Interviewer: The target is a PTS EIIA type-4 domain-containing protein from Dielma fastidiosa: MQGVLLASHGKMAKGIAHSITMFFGDDIKQFDYECFMPEDNIKEFQKRIIDKVNNLDTGDGVIILLDIFGGTPAQALIPCINGKNLILSGMNFPMTIQALTSRQEHIVSKEELISCGKTAIQSYEPNDEKEPEDSFFG

The starting minibinder is: SRSEAELQEEVVKIRRAIEAMREAYGELRLVDIDVEVRGGRLVLIYRYRGKELRVKVRNASEATQQLAIALMLLRRALAAAQ

Modelled complex:
């Protein structure tokens, strides 16, 4: 199964990971995050994030979702750019859901995740259909 | 508008996602979950304790997002009932 790593400048990756636990619980296999903080030493950060990528990989590589293209996490991950790892920028919450669900049944492609991230962006319009309420299950 | 073949490809993907989610998260086995094409649209159907809820989705990715929401809401409801 592919590992999943979220990485960001600041606590964005941690916040997404915390929100994910509301949906899937706390015991998510091969899932982690890493935050580049203002006080971090870049060489120590690089060692930390590469170690996490290696620990998450069980043979199928790692899906790595980043906040922005070409930032510090991306540069630290240059040694991990290979044919097994997927490294994508512009992460959003639906991309993370898709990675964590789809990896359970197939090797997730970059095209699948890019499409998910783009199509997830929608505008609410007047008189749109209502979403399910928690009372349906309660 | 999408062709029938394109809609059936999405139906296949959604059914696989439903089964993968039910296998990974046992709570979802308490809910009958199906997908159909109605009027050129994909519709998720939840059946739970004699009630039915229909949710329109544009594709398999959005269906997966709706399944994740349903799981969270179901878990909240089950926790409140203990």
């Amino acid at each position: 199964m592919q590992g999943v790593l979220l990485a960001s400048h600041g606590k964005m990756a941690k916040g997404i990971a915390h929100s994910i636990t509301m949906f899937f619980g706390d015991d998510i296999k091969q899932f982690d995050y890493e935050c580049f903080m203002p006080e971090d030493n870049i060489k120590e950060f690089q060692k930390r994030i590469i170690d996490k990528v290696n620990n998450l990989d069980t043979g199928d590589g790692v899906i790595i979702l980043l906040d922005i293209f070409g930032g510090t996490p991306a540069q630290a991950l240059i040694p991990c750019i290979n044919g097994k790892n997927l490294i994508l920028s512009g992460m959003n919450f639906p991309m993370t859901i898709q990675a964590l669900t789809s990896r359970q049944e197939h090797i997730v492609s970059k095209e699948e995740l890019i499409s998910c991230g783009k199509t997830a962006i929608q505008s609410y319009e007047p008189n749109d259909e209502k979403e399910p309420e928690d009372s349906f299950f309660g | 508008s999408r062709s029938e073949a394109e809609l059936q490809e999405e139906v296949v993907k959604i059914r696989r996602a439903i089964e993968a989610m039910r296998e990974a998260y046992g709570e979802l086995r308490l809910v009958d979950i199906d997908v159909e094409v109605r009027g050129g649209r994909l519709v998720l159907i939840y059946r739970y304790r004699g009630k039915e809820l229909r949710v329109k989705v544009r594709n398999a990715s959005e269906a997966t997002q709706q399944l994740a929401i349903a799981l969270m809401l179901l878990r909240r409801a089950l926790a409140a009932a203990q």

Where do they meet?

Designer: Binder helix 3 lies against target M22, F23, F24, P94, I97 and T101, bordered by polar target residues such as Q98, Q104, E105 and Q122. Binder Y46, Y48 and their neighbours gather around F136 and F137 in the target's tail. All structures and binding effects here are computed, not measured.

Interviewer: Is the effect of R16A/K56M/E62I/R75Y positive, negative or null?

Designer: Strongly negative, as predicted, with no reliable pose. In the parent, K56 pairs with target E129, while E62 and R75 hydrogen-bond to target Q122 and the target F24 backbone. Giving up these polar links together may be too costly.

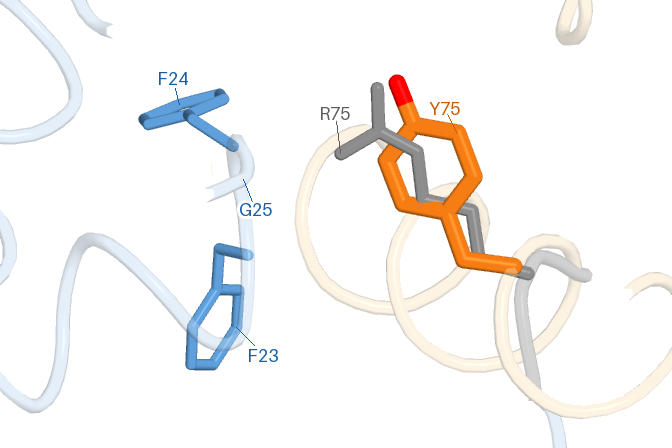
R75Y near target F23, F24 and G25, with the old side chain gray, the new one orange and target residues blue. Each close-up shows one of several predicted models, with close polar atoms joined by dashes; the discussion ignores those that don't recur across predictions.

Interviewer: Does binding survive A20Y/L53R/T64K/L71I intact?

Designer: Yes, and it is predicted to improve. K64 trades packing on target T101 for a hydrogen bond to target S102 and a salt bridge with target E105. R53 pairs with target D134, Y20 packs on target Q104 and E105, and I71 stays on target F24. Positive charges plausibly suit these acidic borders. This mutant becomes the parent.

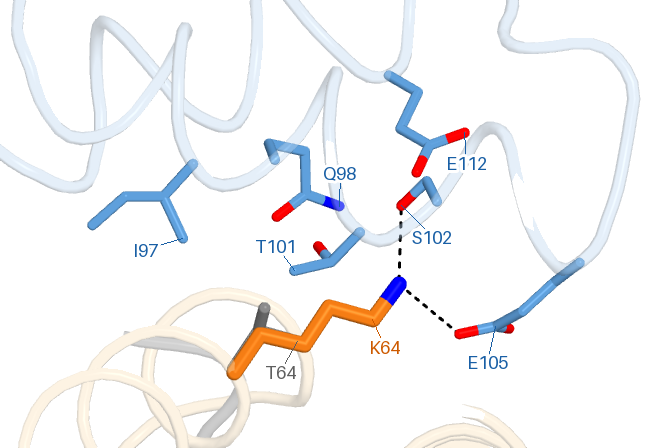
T64K with target Q98, T101, S102 and E105.

Interviewer: Give me a call on Y48F/N59D/I69L/A77V: keep, cut or indifferent?

Designer: Cut; modelled binding worsens. F48 still packs on target F136 and F137, and V77 adds contact with the latter. Binder R58 loses its hydrogen bond to target Q122, but the contacts reveal no clear culprit.

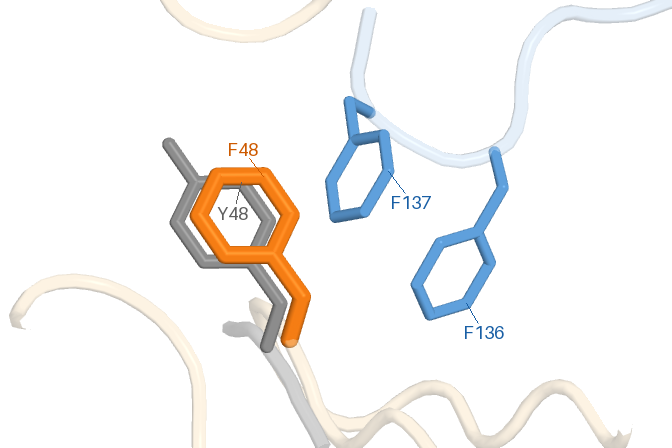
Y48F beside target F136 and F137.

Interviewer: Does K51L/A68E/L73I gain or lose affinity against the parent?

Designer: It loses heavily in the prediction, and its placement is uncertain. The parent's A68 sits against target F24 and I97, where a larger, charged glutamate would probably fit poorly. The other substitutions alter contacts with the target's tail and could contribute.

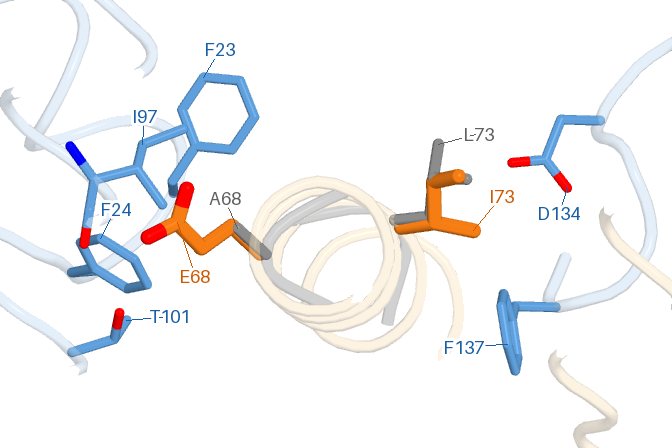
L73I and A68E laid onto the parent's pose, with target F24, I97, D134 and F137.

Interviewer: Tell me whether R58A/S61Q/I69F/L74F improves affinity.

Designer: No, predicted affinity drops sharply, and no convincing pose emerges. Alanine cannot make R58's hydrogen bonds to target T119 and Q122. The rest all add bulk, including at S61, which bonds to target Q98, and L74, which touches target F137, so crowding is possible.

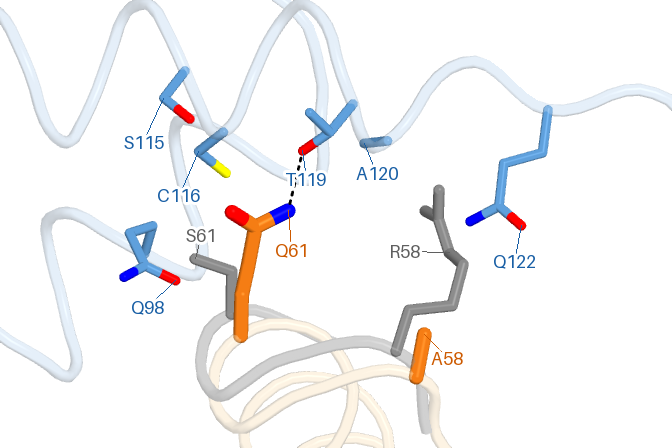
S61Q and R58A with target Q98, C116, T119 and Q122.

Interviewer: Is A24Q/R53F/R54Q/I69L positive, negative or null?

Designer: Negative, by the prediction. F53 packs on target P132 and F136 but gives up the salt bridge with target D134, and Q54 loses a faint contact with target E131. Removing positive charge beside this acidic tail may outweigh the new packing, which includes L69 on target F23.

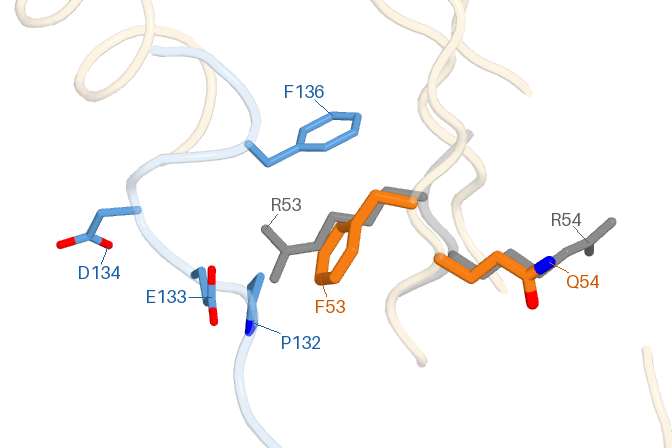
R53F and R54Q with target P132, D134 and F136.

Interviewer: Does binding hold up under Y25F/S61N/M72A?

Designer: No, it is expected to weaken greatly, and the pose is unresolved. Phenylalanine lacks the hydroxyl that Y25 offers target Q104, and alanine cannot cover target M22 and F23 as M72 does. Either loss could matter, as could enlarging S61.

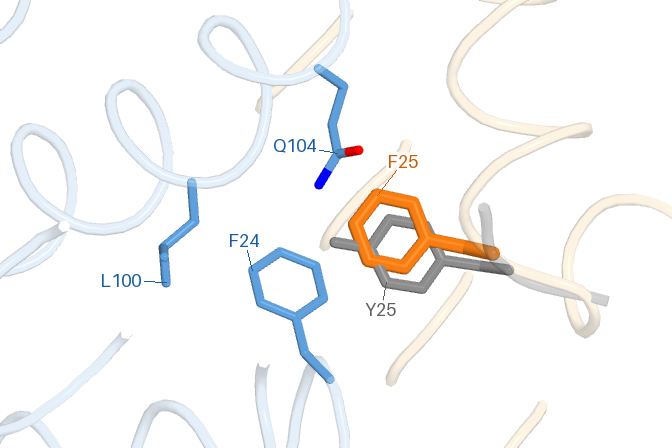
Y25F with target F24, L100 and Q104.

Interviewer: Keep, cut or indifferent on A17W/Y20H/E52D/A70L?

Designer: Cut; computed binding is far worse. W17 gains packing on target T101 and E105, and H20 hydrogen-bonds to target Q104. However, binder M21 leaves target T101, Y25 loses its bond to target Q104, and Y46 leaves target F137. The added bulk may displace established contacts.

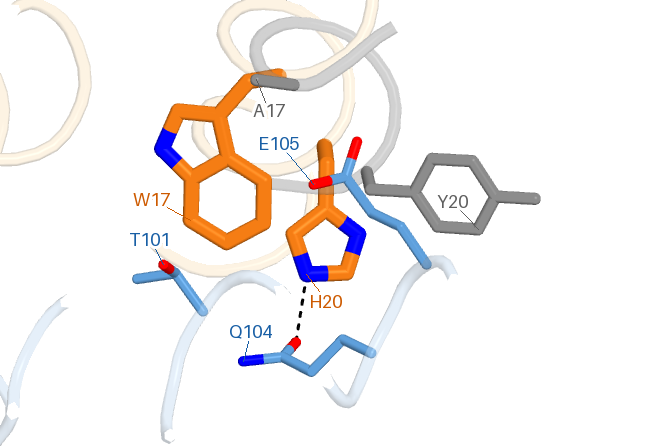
Y20H and A17W with target T101, Q104 and E105.

Interviewer: Does Y46F/Q65I/M72R gain or lose affinity?

Designer: It loses predicted affinity. I65 keeps the packing on target P94 and I97, but F46 no longer reaches target F137, and R58's bond to target Q122 disappears. R72 puts a charge against target M22 and F23, probably a poor match for that oily surface.

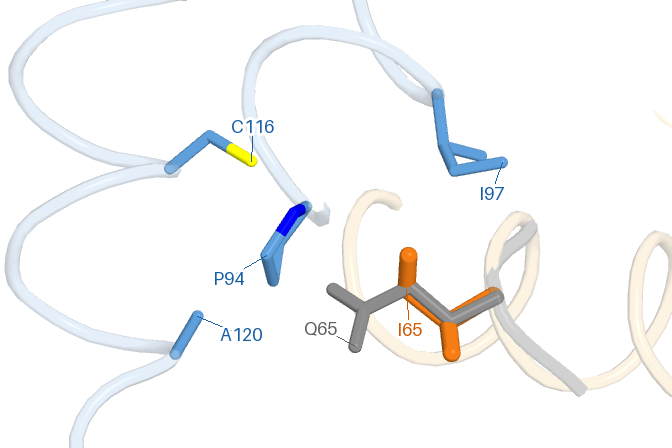
Q65I with target P94, I97, C116 and A120.

Interviewer: Does A24E/A60E/L73Q improve affinity?

Designer: Yes, modelled affinity improves, giving a new parent. E24 packs on target Q104, and binder K64 and A68 gain packing on target T101 and F23, respectively. Q73 stays on target F137 while leaving target D134. E60 sits near target E105 and E112, where like charges should repel, so the contacts only partly explain the gain.

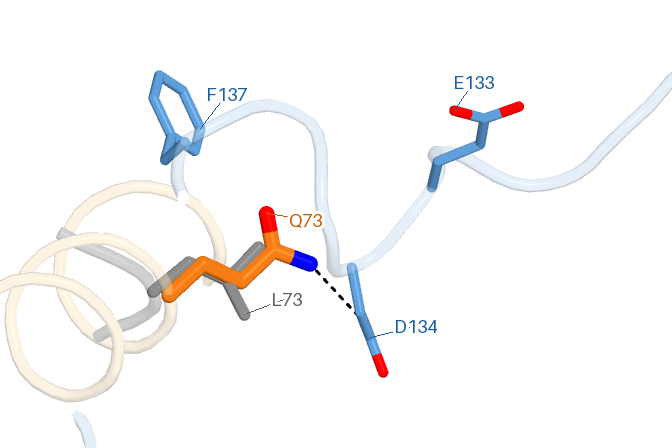
L73Q with target E133, D134 and F137.

Interviewer: Is the effect of V31L/V37A/G39D positive, negative or null?

Designer: Essentially null in the prediction, so the parent stays. L31 packs on target F137 as valine does, with some reshuffling of neighbouring contacts. Binder positions 37 and 39 lack stable contact with the target.

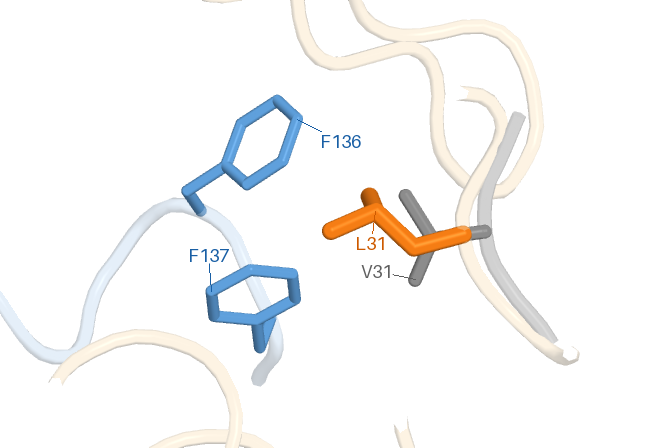
V31L beside target F136 and F137.

Interviewer: Does binding survive E19R/K64R/L74I?

Designer: Yes, and it is predicted to strengthen. R64 keeps the salt bridge with target E105 and the bond to target S102, and adds hydrogen bonds to the side chain and backbone of target T101. Arginine's broad, donor-rich tip likely helps, though it arrives in company: I74 stays on target F137, and R19 makes no lasting contact. This is now the parent.

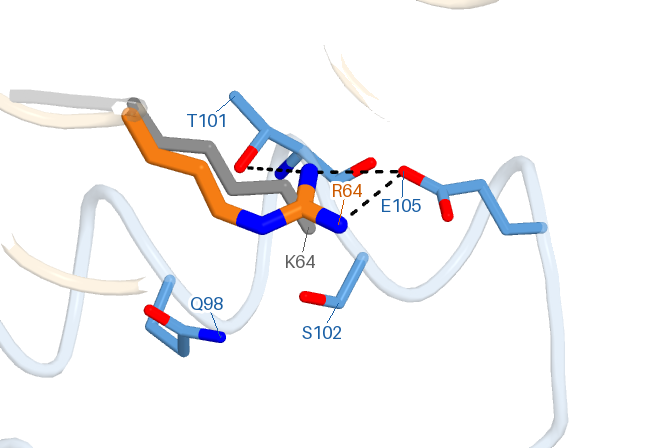
K64R with target Q98, T101, S102 and E105.

Interviewer: Your call on Y25R/R53M/S61N?

Designer: Cut; predicted binding worsens. R25 gains a salt bridge with target D27 and a bond to the target F24 backbone, but loses tyrosine's bond to target Q104. M53 spreads over target P132, F136 and F137, and N61 retains the bond to target Q98. These contacts look reasonable and leave the decline unexplained.

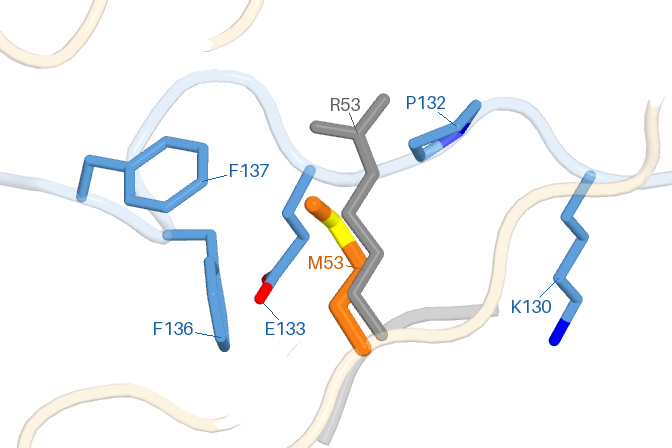
R53M with target P132, F136 and F137.

Interviewer: Does Y48W/E52T/R58N gain or lose against the parent?

Designer: Neither; computed affinity is about the same, and the parent stands. W48 keeps the aromatic packing and adds a hydrogen bond to the target F137 backbone, while N58 gives up arginine's bonds to target T119 and Q122. Gain and loss may cancel, or neither may matter much.

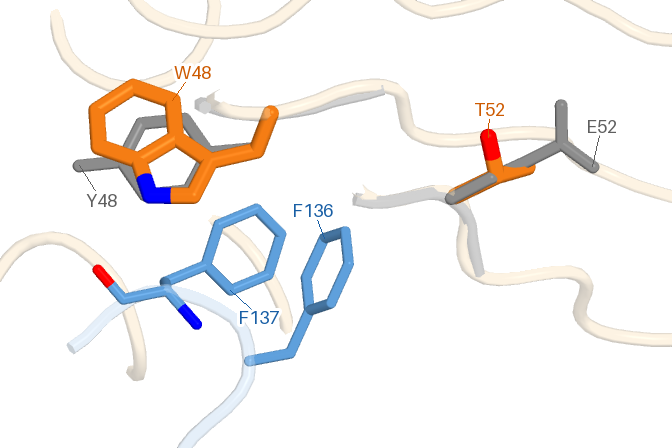
Y48W and E52T beside target F136 and F137.

Interviewer: Tell me whether E24R/E60Q/R64T improves affinity.

Designer: No, predicted affinity falls steeply. T64 merely packs on target T101, without arginine's hydrogen bonds or its salt bridge with target E105. Q60 removes the charge repulsion and bonds to target Q98, but binder S61 loses that partner. R24 bonds to the target Q104 backbone. Shortening position 64 is the likeliest cause, consistent with the earlier gains when it holds lysine or arginine.

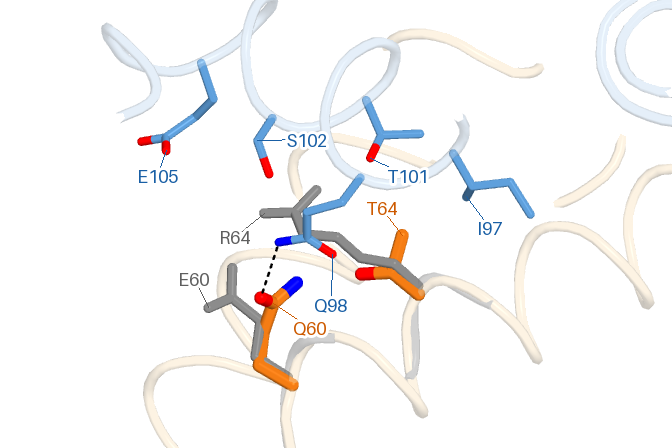
R64T and E60Q with target Q98, T101, S102 and E105.

Interviewer: Is Y20K/R53W/A68M/Q73N positive, negative or null?

Designer: Strongly negative in the model, with no dependable pose. The mutant removes Y20's ring from target Q104 and E105 and alters contacts with target F136 and F137. It also enlarges A68, again suggesting limited room against target F24 and I97.

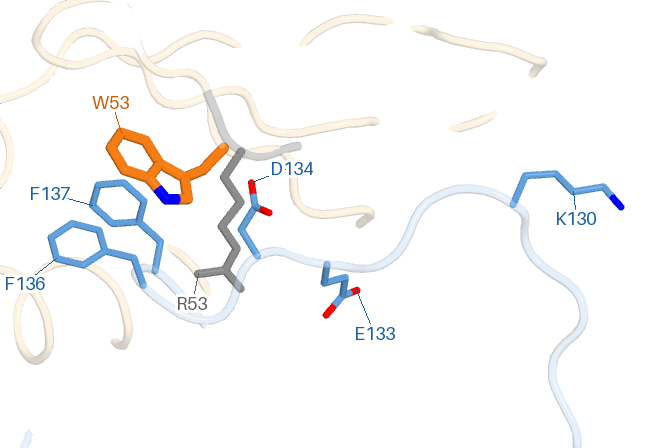
R53W with target E133, D134, F136 and F137.

Interviewer: Does binding come through E24M/E60R/Q65K/I74E intact?

Designer: No, it is predicted to weaken severely, with no trustworthy placement. In the parent, Q65 packs on target P94 and I74 on target F137. Charges at these nonpolar contacts could outweigh any benefit of bringing R60 near target E105.

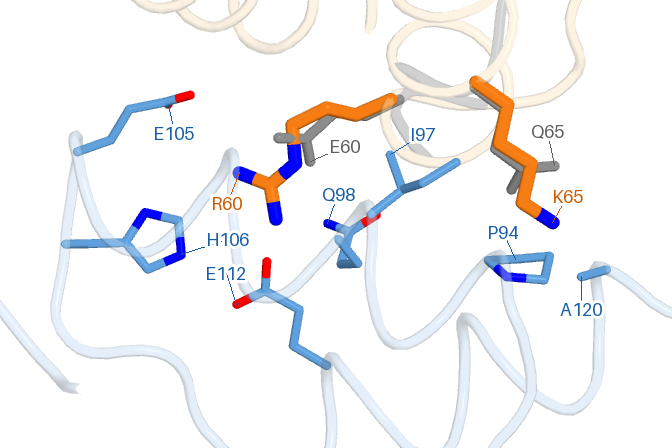
Q65K and E60R laid onto the parent's pose, with target P94, I97, E105 and E112.

Interviewer: Which design comes out best overall?

Designer: The parent carrying E19R/A20Y/A24E/L53R/A60E/T64R/L71I/L73Q/L74I. It is predicted to bind far better than the start, with a confidently modelled interface: SRSEAELQEEVVKIRRAIRYMREEYGELRLVDIDVEVRGGRLVLIYRYRGKERRVKVRNESEARQQLAIAIMQIRRALAAAQ

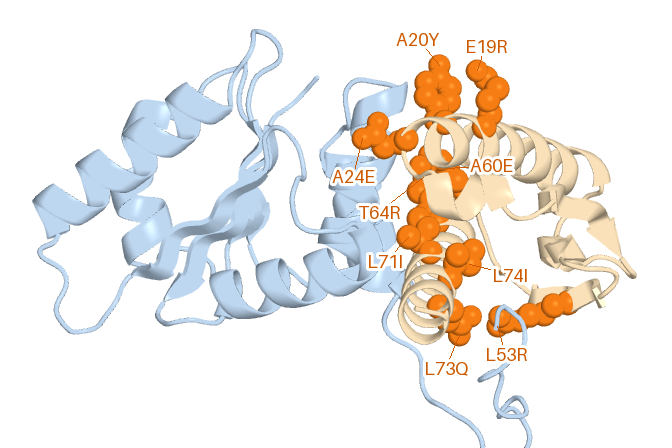
The final complex, with the target pale blue, the binder pale orange and side chains that differ from the start as orange spheres.

Interviewer: What does this target want from a binder?

Designer: The predictions favor a nonpolar core with well-placed polar contacts around it. A small A68 and hydrophobic I71 and M72 cover target M22, F23, F24 and I97. Aromatics at binder positions 46 and 48, backed by V31, A70 and I74, hold target F136 and F137.

At the border, they favor a long, positive side chain at binder position 64, especially arginine, to engage target T101, S102 and E105. Tyrosines at 20 and 25 meet target Q104, and a small, polar S61 meets target Q98.

They disfavor shortening position 64, enlarging 68, and placing charges at 65, 72 or 74. Since the substitutions all come in groups, each preference is an inference, and extra contacts alone do not guarantee better predicted binding.